# Shaping a nanobody against a tRNA_anti-like protein

Our target is a tRNA_anti-like protein, or one domain of it, from a Flavobacteriales bacterium: MKRIVILIALLALVGGGWYAWREYNRTAAPTGELEAAETIEAAALLQAYTADESAANARFNGKVLLVSGTVREVKAPENGLVDVVLETGDPLAGVVCQFAQADAPASLTAGTPVRIKGISTGLLLDVVLQRCAIVE

Our starting binder is a 119-residue nanobody: QVQLQESGGGLVQAGGSLRLSCAASGSNLNLNIMGWYRQAPGKLRELVAAIFKDGEAIYADSVKGRFTISRDNAKNTVYLQMNSLKAEDTAVYYCNANRITKGDIDSYWGQGTQVTVSS

Folding the sequences together gives this model.
């Protein structure tokens, strides 16, 4: 009786630990491995938000986008994040692609064509994508 | 490491066509992005077109509808079909290729080929 209860408790701990580890790993998938809901050029993405912000919020916010464009600027790291700004044709607004510093390309320069996956959060001054990854 | 060999430049009459080619040779020819830039005298070098391995392309607004970029991944070669050429397309055209590695991008450039469009 006592031996059987101890065995059941150990199995529960192993099972619970394995389930927690599996659940953690399932929710931590890198953005580069996620399927994009849409592929869109950076200029078109900005234009969609500026033309009708409510419709663009419904279409894009919270979704993984594959955004293509050319680099306008790579900002210095701040708070463990690196912002890569894509050209949109509007000098006052861009698509800001926010990378964790460990995931940011070290030698990316202005003028480089890129494709970036990220999760759109909407338009403030710029369209902001979070959890970005360079797509090969 | 990677050498880019350009061909197809020359003199052409306005409204005419040219096809540029750029073949990559060397080691580690997994080139994620290939493309063309141009530089006219007294101007900054600008992107003309770029193409990814899956065939997605980016074009400068000034060339959309007139130029078509394509690539042959088996030959590691990129092509630029330039139609309806204008005097303002006169420039040195440079082939560019980028290899994406973890945390970095390696960039390679050709020597350039002159395109001259006569009016």
């Amino acid at each position: 009786m006592k031996r059987i209860v101890i065995l059941i408790a150990l199995l529960a701990l192993v099972g619970g630990g394995w389930y927690a580890w599996r659940e953690y790993n399932r929710t931590a998938a890198p953005t580069g491995e996620l399927e994009a809901a849409e592929t869109i050029e950076a200029a078109a993405l900005l234009q969609a938000y500026t033309a009708d912000e409510s419709a663009a919020n419904a279409r894009f916010n919270g979704k993984v986008l594959l955004v293509s464009g050319t680099v306008r600027e790579v900002k210095a790291p701040e708070n463990g994040l690196v912002d890569v700004v894509l050209e949109t044709g509007d000098p006052l607004a861009g698509v800001v692609c926010q990378f964790a510093q460990a995931d940011a390309p070290a030698s990316l320069t202005a003028g480089t064509p890129v494709r970036i996956k990220g999760i759109s959060t909407g338009l403030l001054l710029d369209v902001v994508l979070q959890r970005c990854a360079i797509v090969e | 490491q990677v050498q880019l060999q350009e061909s197809g430049g020359g003199l052409v009459q306005a409204g005419g066509s040219l096809r540029l080619s750029c073949a990559a040779s060397g080691s580690n020819l997994n080139l994620n992005i290939m493309g063309w830039y141009r530089q006219a005298p007294g101007k900054l070098r600008e992107l003309v077109a770029a193409i990814f391995k899956d065939g997605e392309a980016i074009y400068a607004d000034s060339v959309k509808g007139r130029f078509t970029i394509s690539r042959d991944n088996a030959k590691n070669t990129v092509y630029l079909q330039m139609n309806s050429l204008k005097a303002e397309d006169t420039a040195v055209y440079y082939c560019n290729a980028n290899r994406i590695t973890k945390g970095d991008i390696d960039s390679y450039w050709g020597q350039g080929t002159q395109v001259t469009v006569s009016s």

The site spans target strands around residues 39–41, 68–70 and 111–115, loop residues 104–108, and the C-terminus. Numbering is sequential along each chain, with no antibody scheme. Every structure and outcome here is computed, and none has been tested at the bench.

## 1. Phe52Trp

We begin in the binder's CDR2 with Phe52Trp. The starting design has no reliable pose, so we cannot say what Phe52 touches. Against the target, the variant is predicted to perform far better, and it becomes the running best. Trp52 lies against the target's Pro113, Val114 and Arg115, where its larger ring probably covers enough surface to anchor the complex.

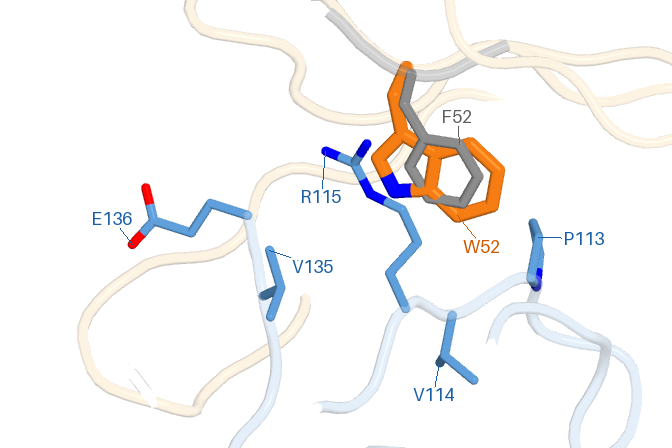
Phe52Trp near the target's Pro113, Val114 and Arg115, with the old side chain gray, the new one orange and target residues blue. In every panel, a dashed line is a polar contact in that particular model; the discussion ignores those that don't recur across predictions.

## 2. Asp54Glu

Nearby, the binder's Asp54 forms a salt bridge with the target's Arg115. Asp54Glu lengthens it by one carbon, and predicted affinity falls, so Asp54 stays. The bridge survives, leaving the drop unexplained by contacts; perhaps the longer chain costs more to hold still.

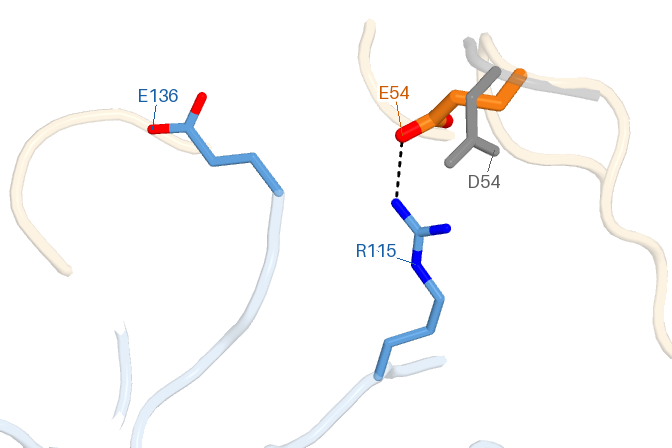
Asp54Glu with the target's Arg115 and Glu136.

## 3. Asp54Trp/Ile100Arg

Asp54Trp replaces that bridging acid, while Ile100Arg changes a CDR3 residue resting on the target's Ile134 and Glu136. The computed effect is strongly unfavorable, and we keep neither. No dependable pose emerges. Losing the bridge, the hydrophobic contact, or both could be responsible.

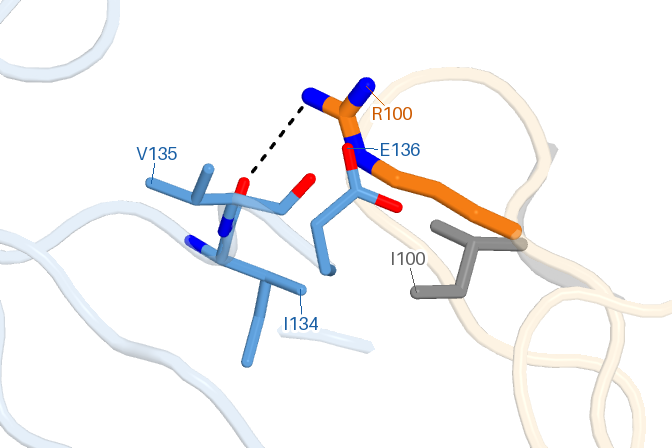
Ile100Arg with the target's Ile134, Val135 and Glu136.

## 4. Glu56Ser/Ile58Arg

Back in CDR2, Glu56 also forms a salt bridge with the target's Arg115, and Ile58 lies against its Gly69 and Pro113. With Glu56Ser/Ile58Arg, predicted affinity worsens sharply, and the pair is dropped. The binder's placement becomes uncertain. Removing an acid while putting a charge on a nonpolar patch is a plausible cause, though we cannot divide the blame.

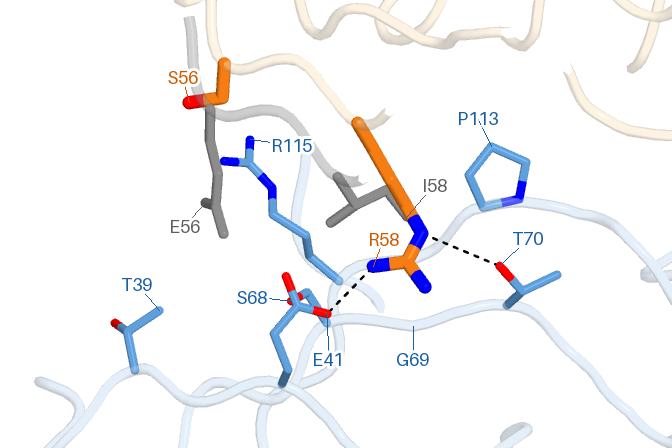
Glu56Ser/Ile58Arg with target residues including Gly69, Pro113 and Arg115.

## 5. Glu56Arg/Ile58Thr

Glu56Arg/Ile58Thr alters the same salt bridge and the same packing contact. The model says the interface weakens greatly, so the running best stands. Again there is no trustworthy pose. Arg56 might repel the target's Arg115, and the smaller, polar Thr58 might cover its Pro113 poorly.

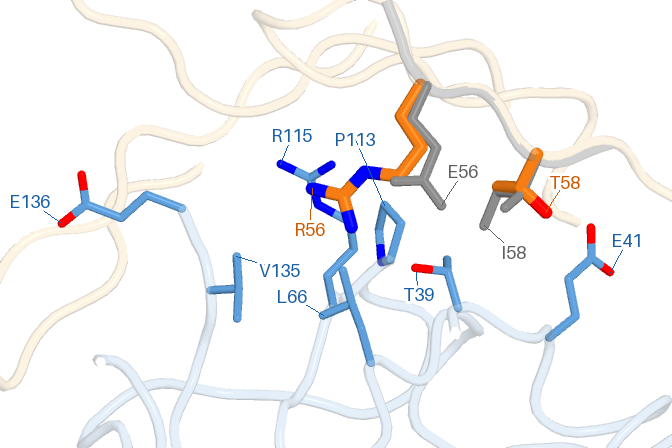
Glu56Arg/Ile58Thr laid onto the earlier design's pose, with target residues including Glu41, Pro113 and Arg115.

## 6. Glu56Asp/Gly103Ser

Now Glu56Asp shortens the acid facing the target's Arg115, and Gly103Ser changes a CDR3 residue that hydrogen-bonds, backbone to backbone, with its Ala106. As I read the prediction, this is a gain for binding, and both carry forward. Both contacts persist, and the binder's Asp104 gains a hydrogen bond to the backbone of the target's Ser107. A shorter acid or a stiffer loop could each help.

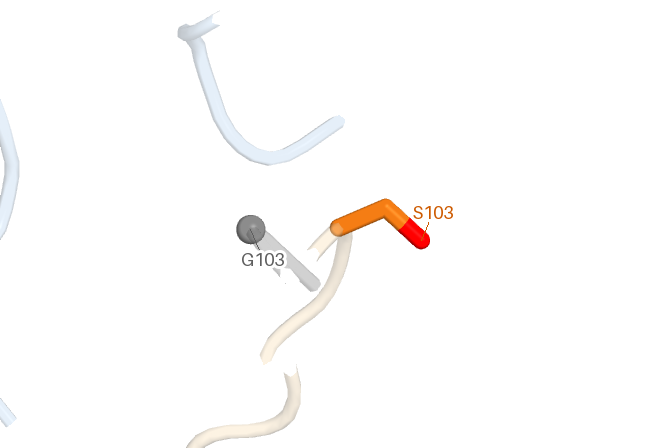
Gly103Ser, with no target residue close enough to be drawn.

## 7. Asp54Glu/Asp104Glu

Asp54Glu/Asp104Glu lengthens two binder acids: Asp54, paired with the target's Arg115, and Asp104, hydrogen-bonded to its Ser107. This variant is predicted to perform worse than the running best and is set aside. Glu54 keeps the bridge, but Glu104 only grazes the target's Pro105 and Ser107. The binder's Ile100 loses its packing, while its Ile105 reaches the target's Leu108. Since Asp54Glu already hurts alone, Glu104's share is unclear.

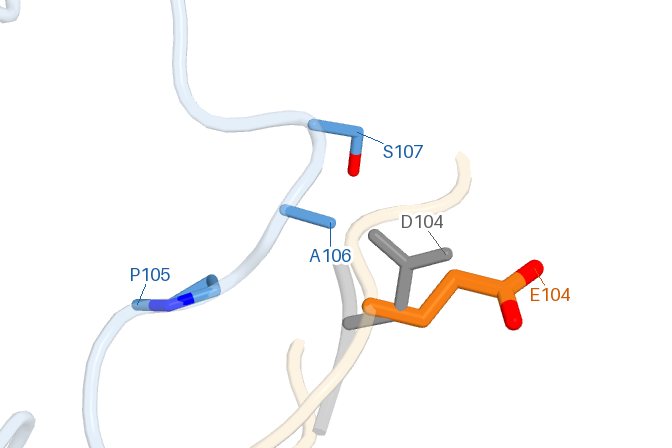
Asp104Glu with the target's Pro105, Ala106 and Ser107.

## 8. Asp54Gly

Asp54Gly removes a side chain that bridges to the target's Arg115. Predicted affinity falls steeply, and Asp54 remains. Gly54 makes no lasting contact. In CDR3, Ile105 gains the target's Leu108, but Ile100 loses Glu136 and Asp104 loses the Ser107 backbone. Together with the glutamate result, this suggests that position 54 needs both charge and short reach.

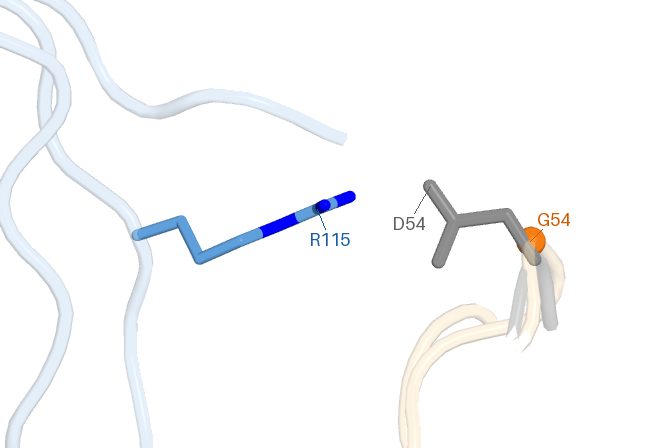
Asp54Gly with the target's Arg115.

## 9. Asp56Tyr

The binder's Asp56 makes the other salt bridge to Arg115, and Asp56Tyr exchanges it for an aromatic ring. The computed effect is favorable, giving a new running best. Tyr56 sits against the target's Thr39, Ser68 and Arg115, and hydrogen-bonds to Ser68. With Asp54 still supplying charge, broad packing here seems worth more than a second bridge.

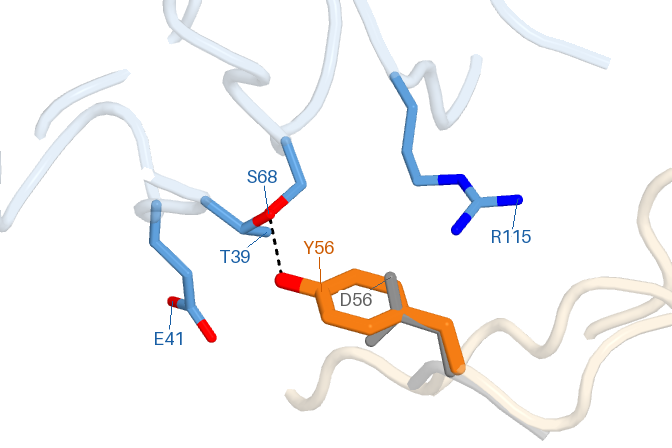
Asp56Tyr with the target's Thr39, Glu41, Ser68 and Arg115.

## 10. Ala50Ile/Ser103Arg

Ala50Ile/Ser103Arg enlarges two small binder residues: Ala50, which touches the target's Pro113, and Ser103, whose backbone bonds to its Ala106. Predicted affinity worsens dramatically, and both are discarded. The model cannot place the binder with confidence. Crowding at either position is possible, but neither substitution is tested alone.

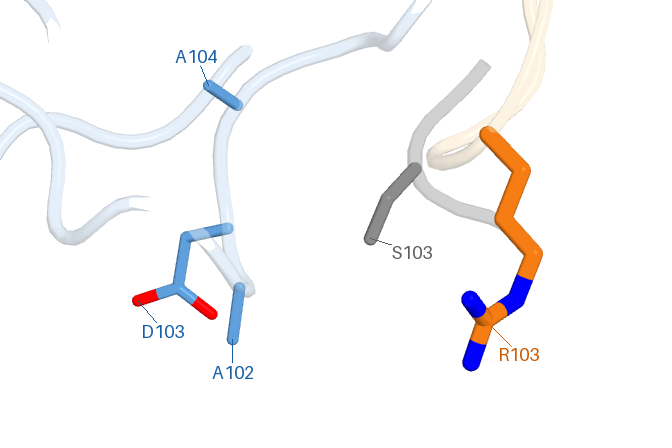
Ser103Arg with the target's Ala102, Asp103 and Ala104.

## 11. Tyr56Phe

Tyr56Phe removes the hydroxyl from the binder ring that covers the target's Thr39, Ser68 and Arg115 and hydrogen-bonds to Ser68. The model says the interface is about as strong, so Tyr56 stays. Phe56 retains the packing without the hydrogen bond, and the binder's Asp61 comes near the target's like-charged Glu41. The ring apparently does most of the work.

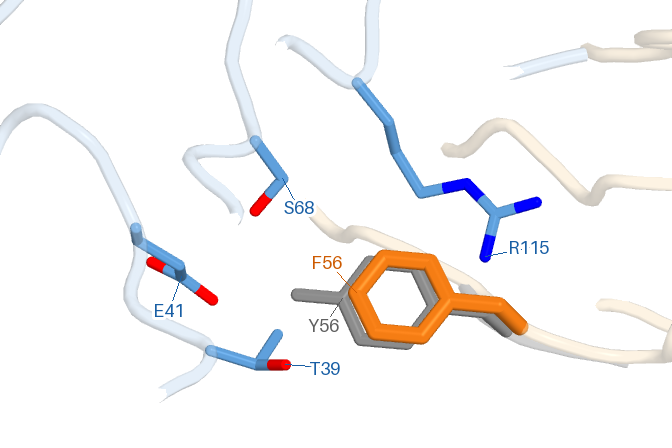
Tyr56Phe with the target's Thr39, Glu41, Ser68 and Arg115.

## 12. Ser103Asp

Ser103Asp adds a charge where the binder's backbone meets the target's Ala106. To my eye, the prediction is a non-event for binding, and we keep serine. The hydrogen bond remains, presumably because it uses only main-chain atoms.

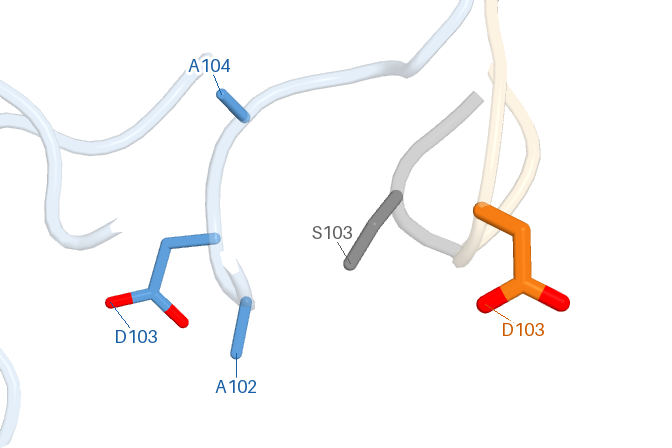
Ser103Asp with the target's Ala102, Asp103 and Ala104.

## 13. Ile33Val/Ile105Val

Ile33Val/Ile105Val trims two binder isoleucines. Ile33, in CDR1, touches the target's Pro113; Ile105, in CDR3, touches its Pro105 and makes a backbone hydrogen bond to Ser107. The variant is predicted to outperform the running best and takes its place.

Val33 still meets Pro113, while Val105 trades the old contacts for the target's Leu108. The binder's Ile58 gains contact with Glu41, Ile100 loses Glu136, and Asp104 loses the Ser107 backbone. Smaller side chains may let the surfaces settle together, though neither valine can claim the credit alone.

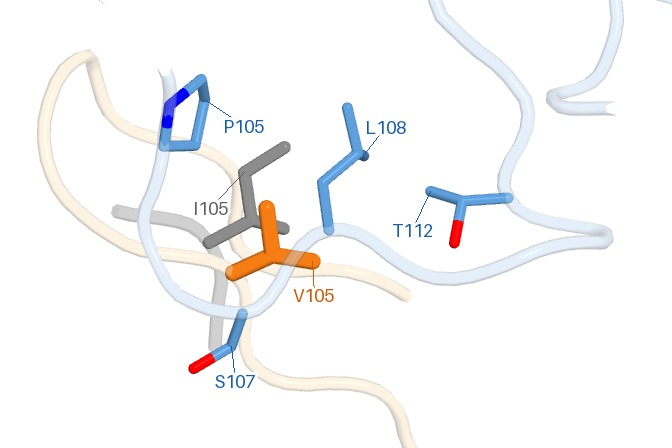
Ile105Val with the target's Pro105, Ser107, Leu108 and Thr112.

## 14. Ala50Val

Ala50Val adds bulk to a binder residue touching the target's Pro113. Predicted affinity holds steady, and Ala50 is retained. Val50 keeps that contact, the binder's Asn98 joins it, and Val105 gains a backbone hydrogen bond to the target's Ser107. There seems to be room for valine, but the extra contacts bring no clear benefit.

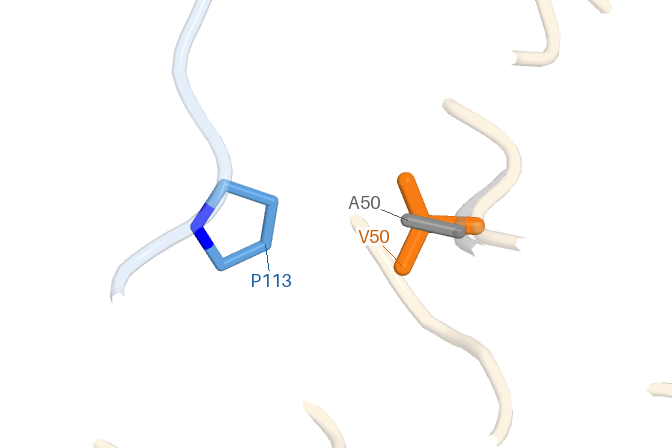
Ala50Val with the target's Pro113.

## 15. Asp104Asn

Asp104Asn neutralizes the binder acid that hydrogen-bonds to the target's Ser107. The computed effect is essentially nil, so Asp104 stays. Asn104 preserves the bond, suggesting that charge is dispensable here.

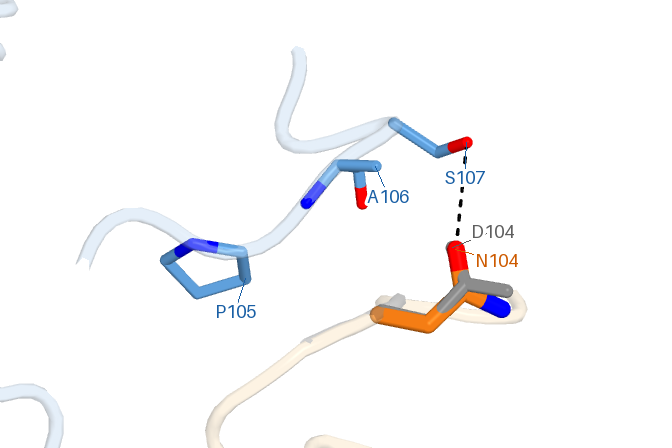
Asp104Asn with the target's Pro105, Ala106 and Ser107.

## What this target wants

The overall best is design 13, which carries Ile33Val/Phe52Trp/Glu56Tyr/Gly103Ser/Ile105Val: QVQLQESGGGLVQAGGSLRLSCAASGSNLNLNVMGWYRQAPGKLRELVAAIWKDGYAIYADSVKGRFTISRDNAKNTVYLQMNSLKAEDTAVYYCNANRITKSDVDSYWGQGTQVTVSS

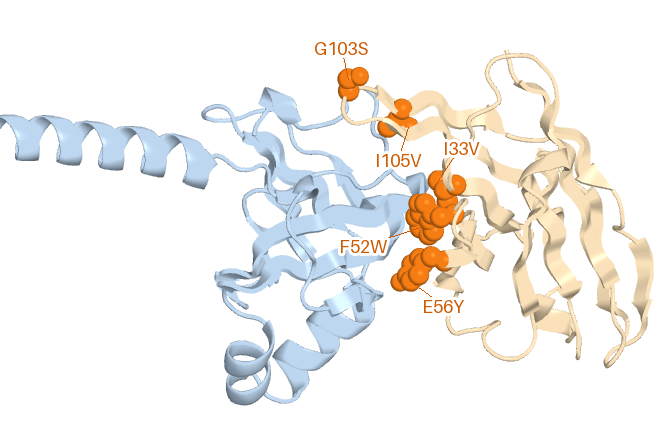
The final complex, with the target pale blue, the binder pale orange and side chains that differ from the start as orange spheres.

Its interface is confidently modelled and predicted to be far better than the start. The predictions favor a CDR2 that surrounds the target's Pro113–Arg115 strand, with tryptophan at binder position 52, aspartate at 54, and tyrosine or phenylalanine at 56. Modest hydrophobic residues, Val33 and alanine or valine at 50, suit the target's Pro113, while Ile58 covers its Glu41 and Gly69.

In CDR3, they favor serine or aspartate at 103, its backbone bonded to the target's Ala106; a short polar residue at 104 for Ser107; and valine at 105 against Leu108. The binder's framework adds contacts never varied here: Tyr37 to the target's Gly111 backbone, Leu47 to Thr70, and Lys64 to Glu41.

Above all, the predictions argue against lengthening or removing the binder's Asp54. They also advise caution with arginine at 56, 58, 100 or 103: each of those designs loses its pose, although always with a second substitution present.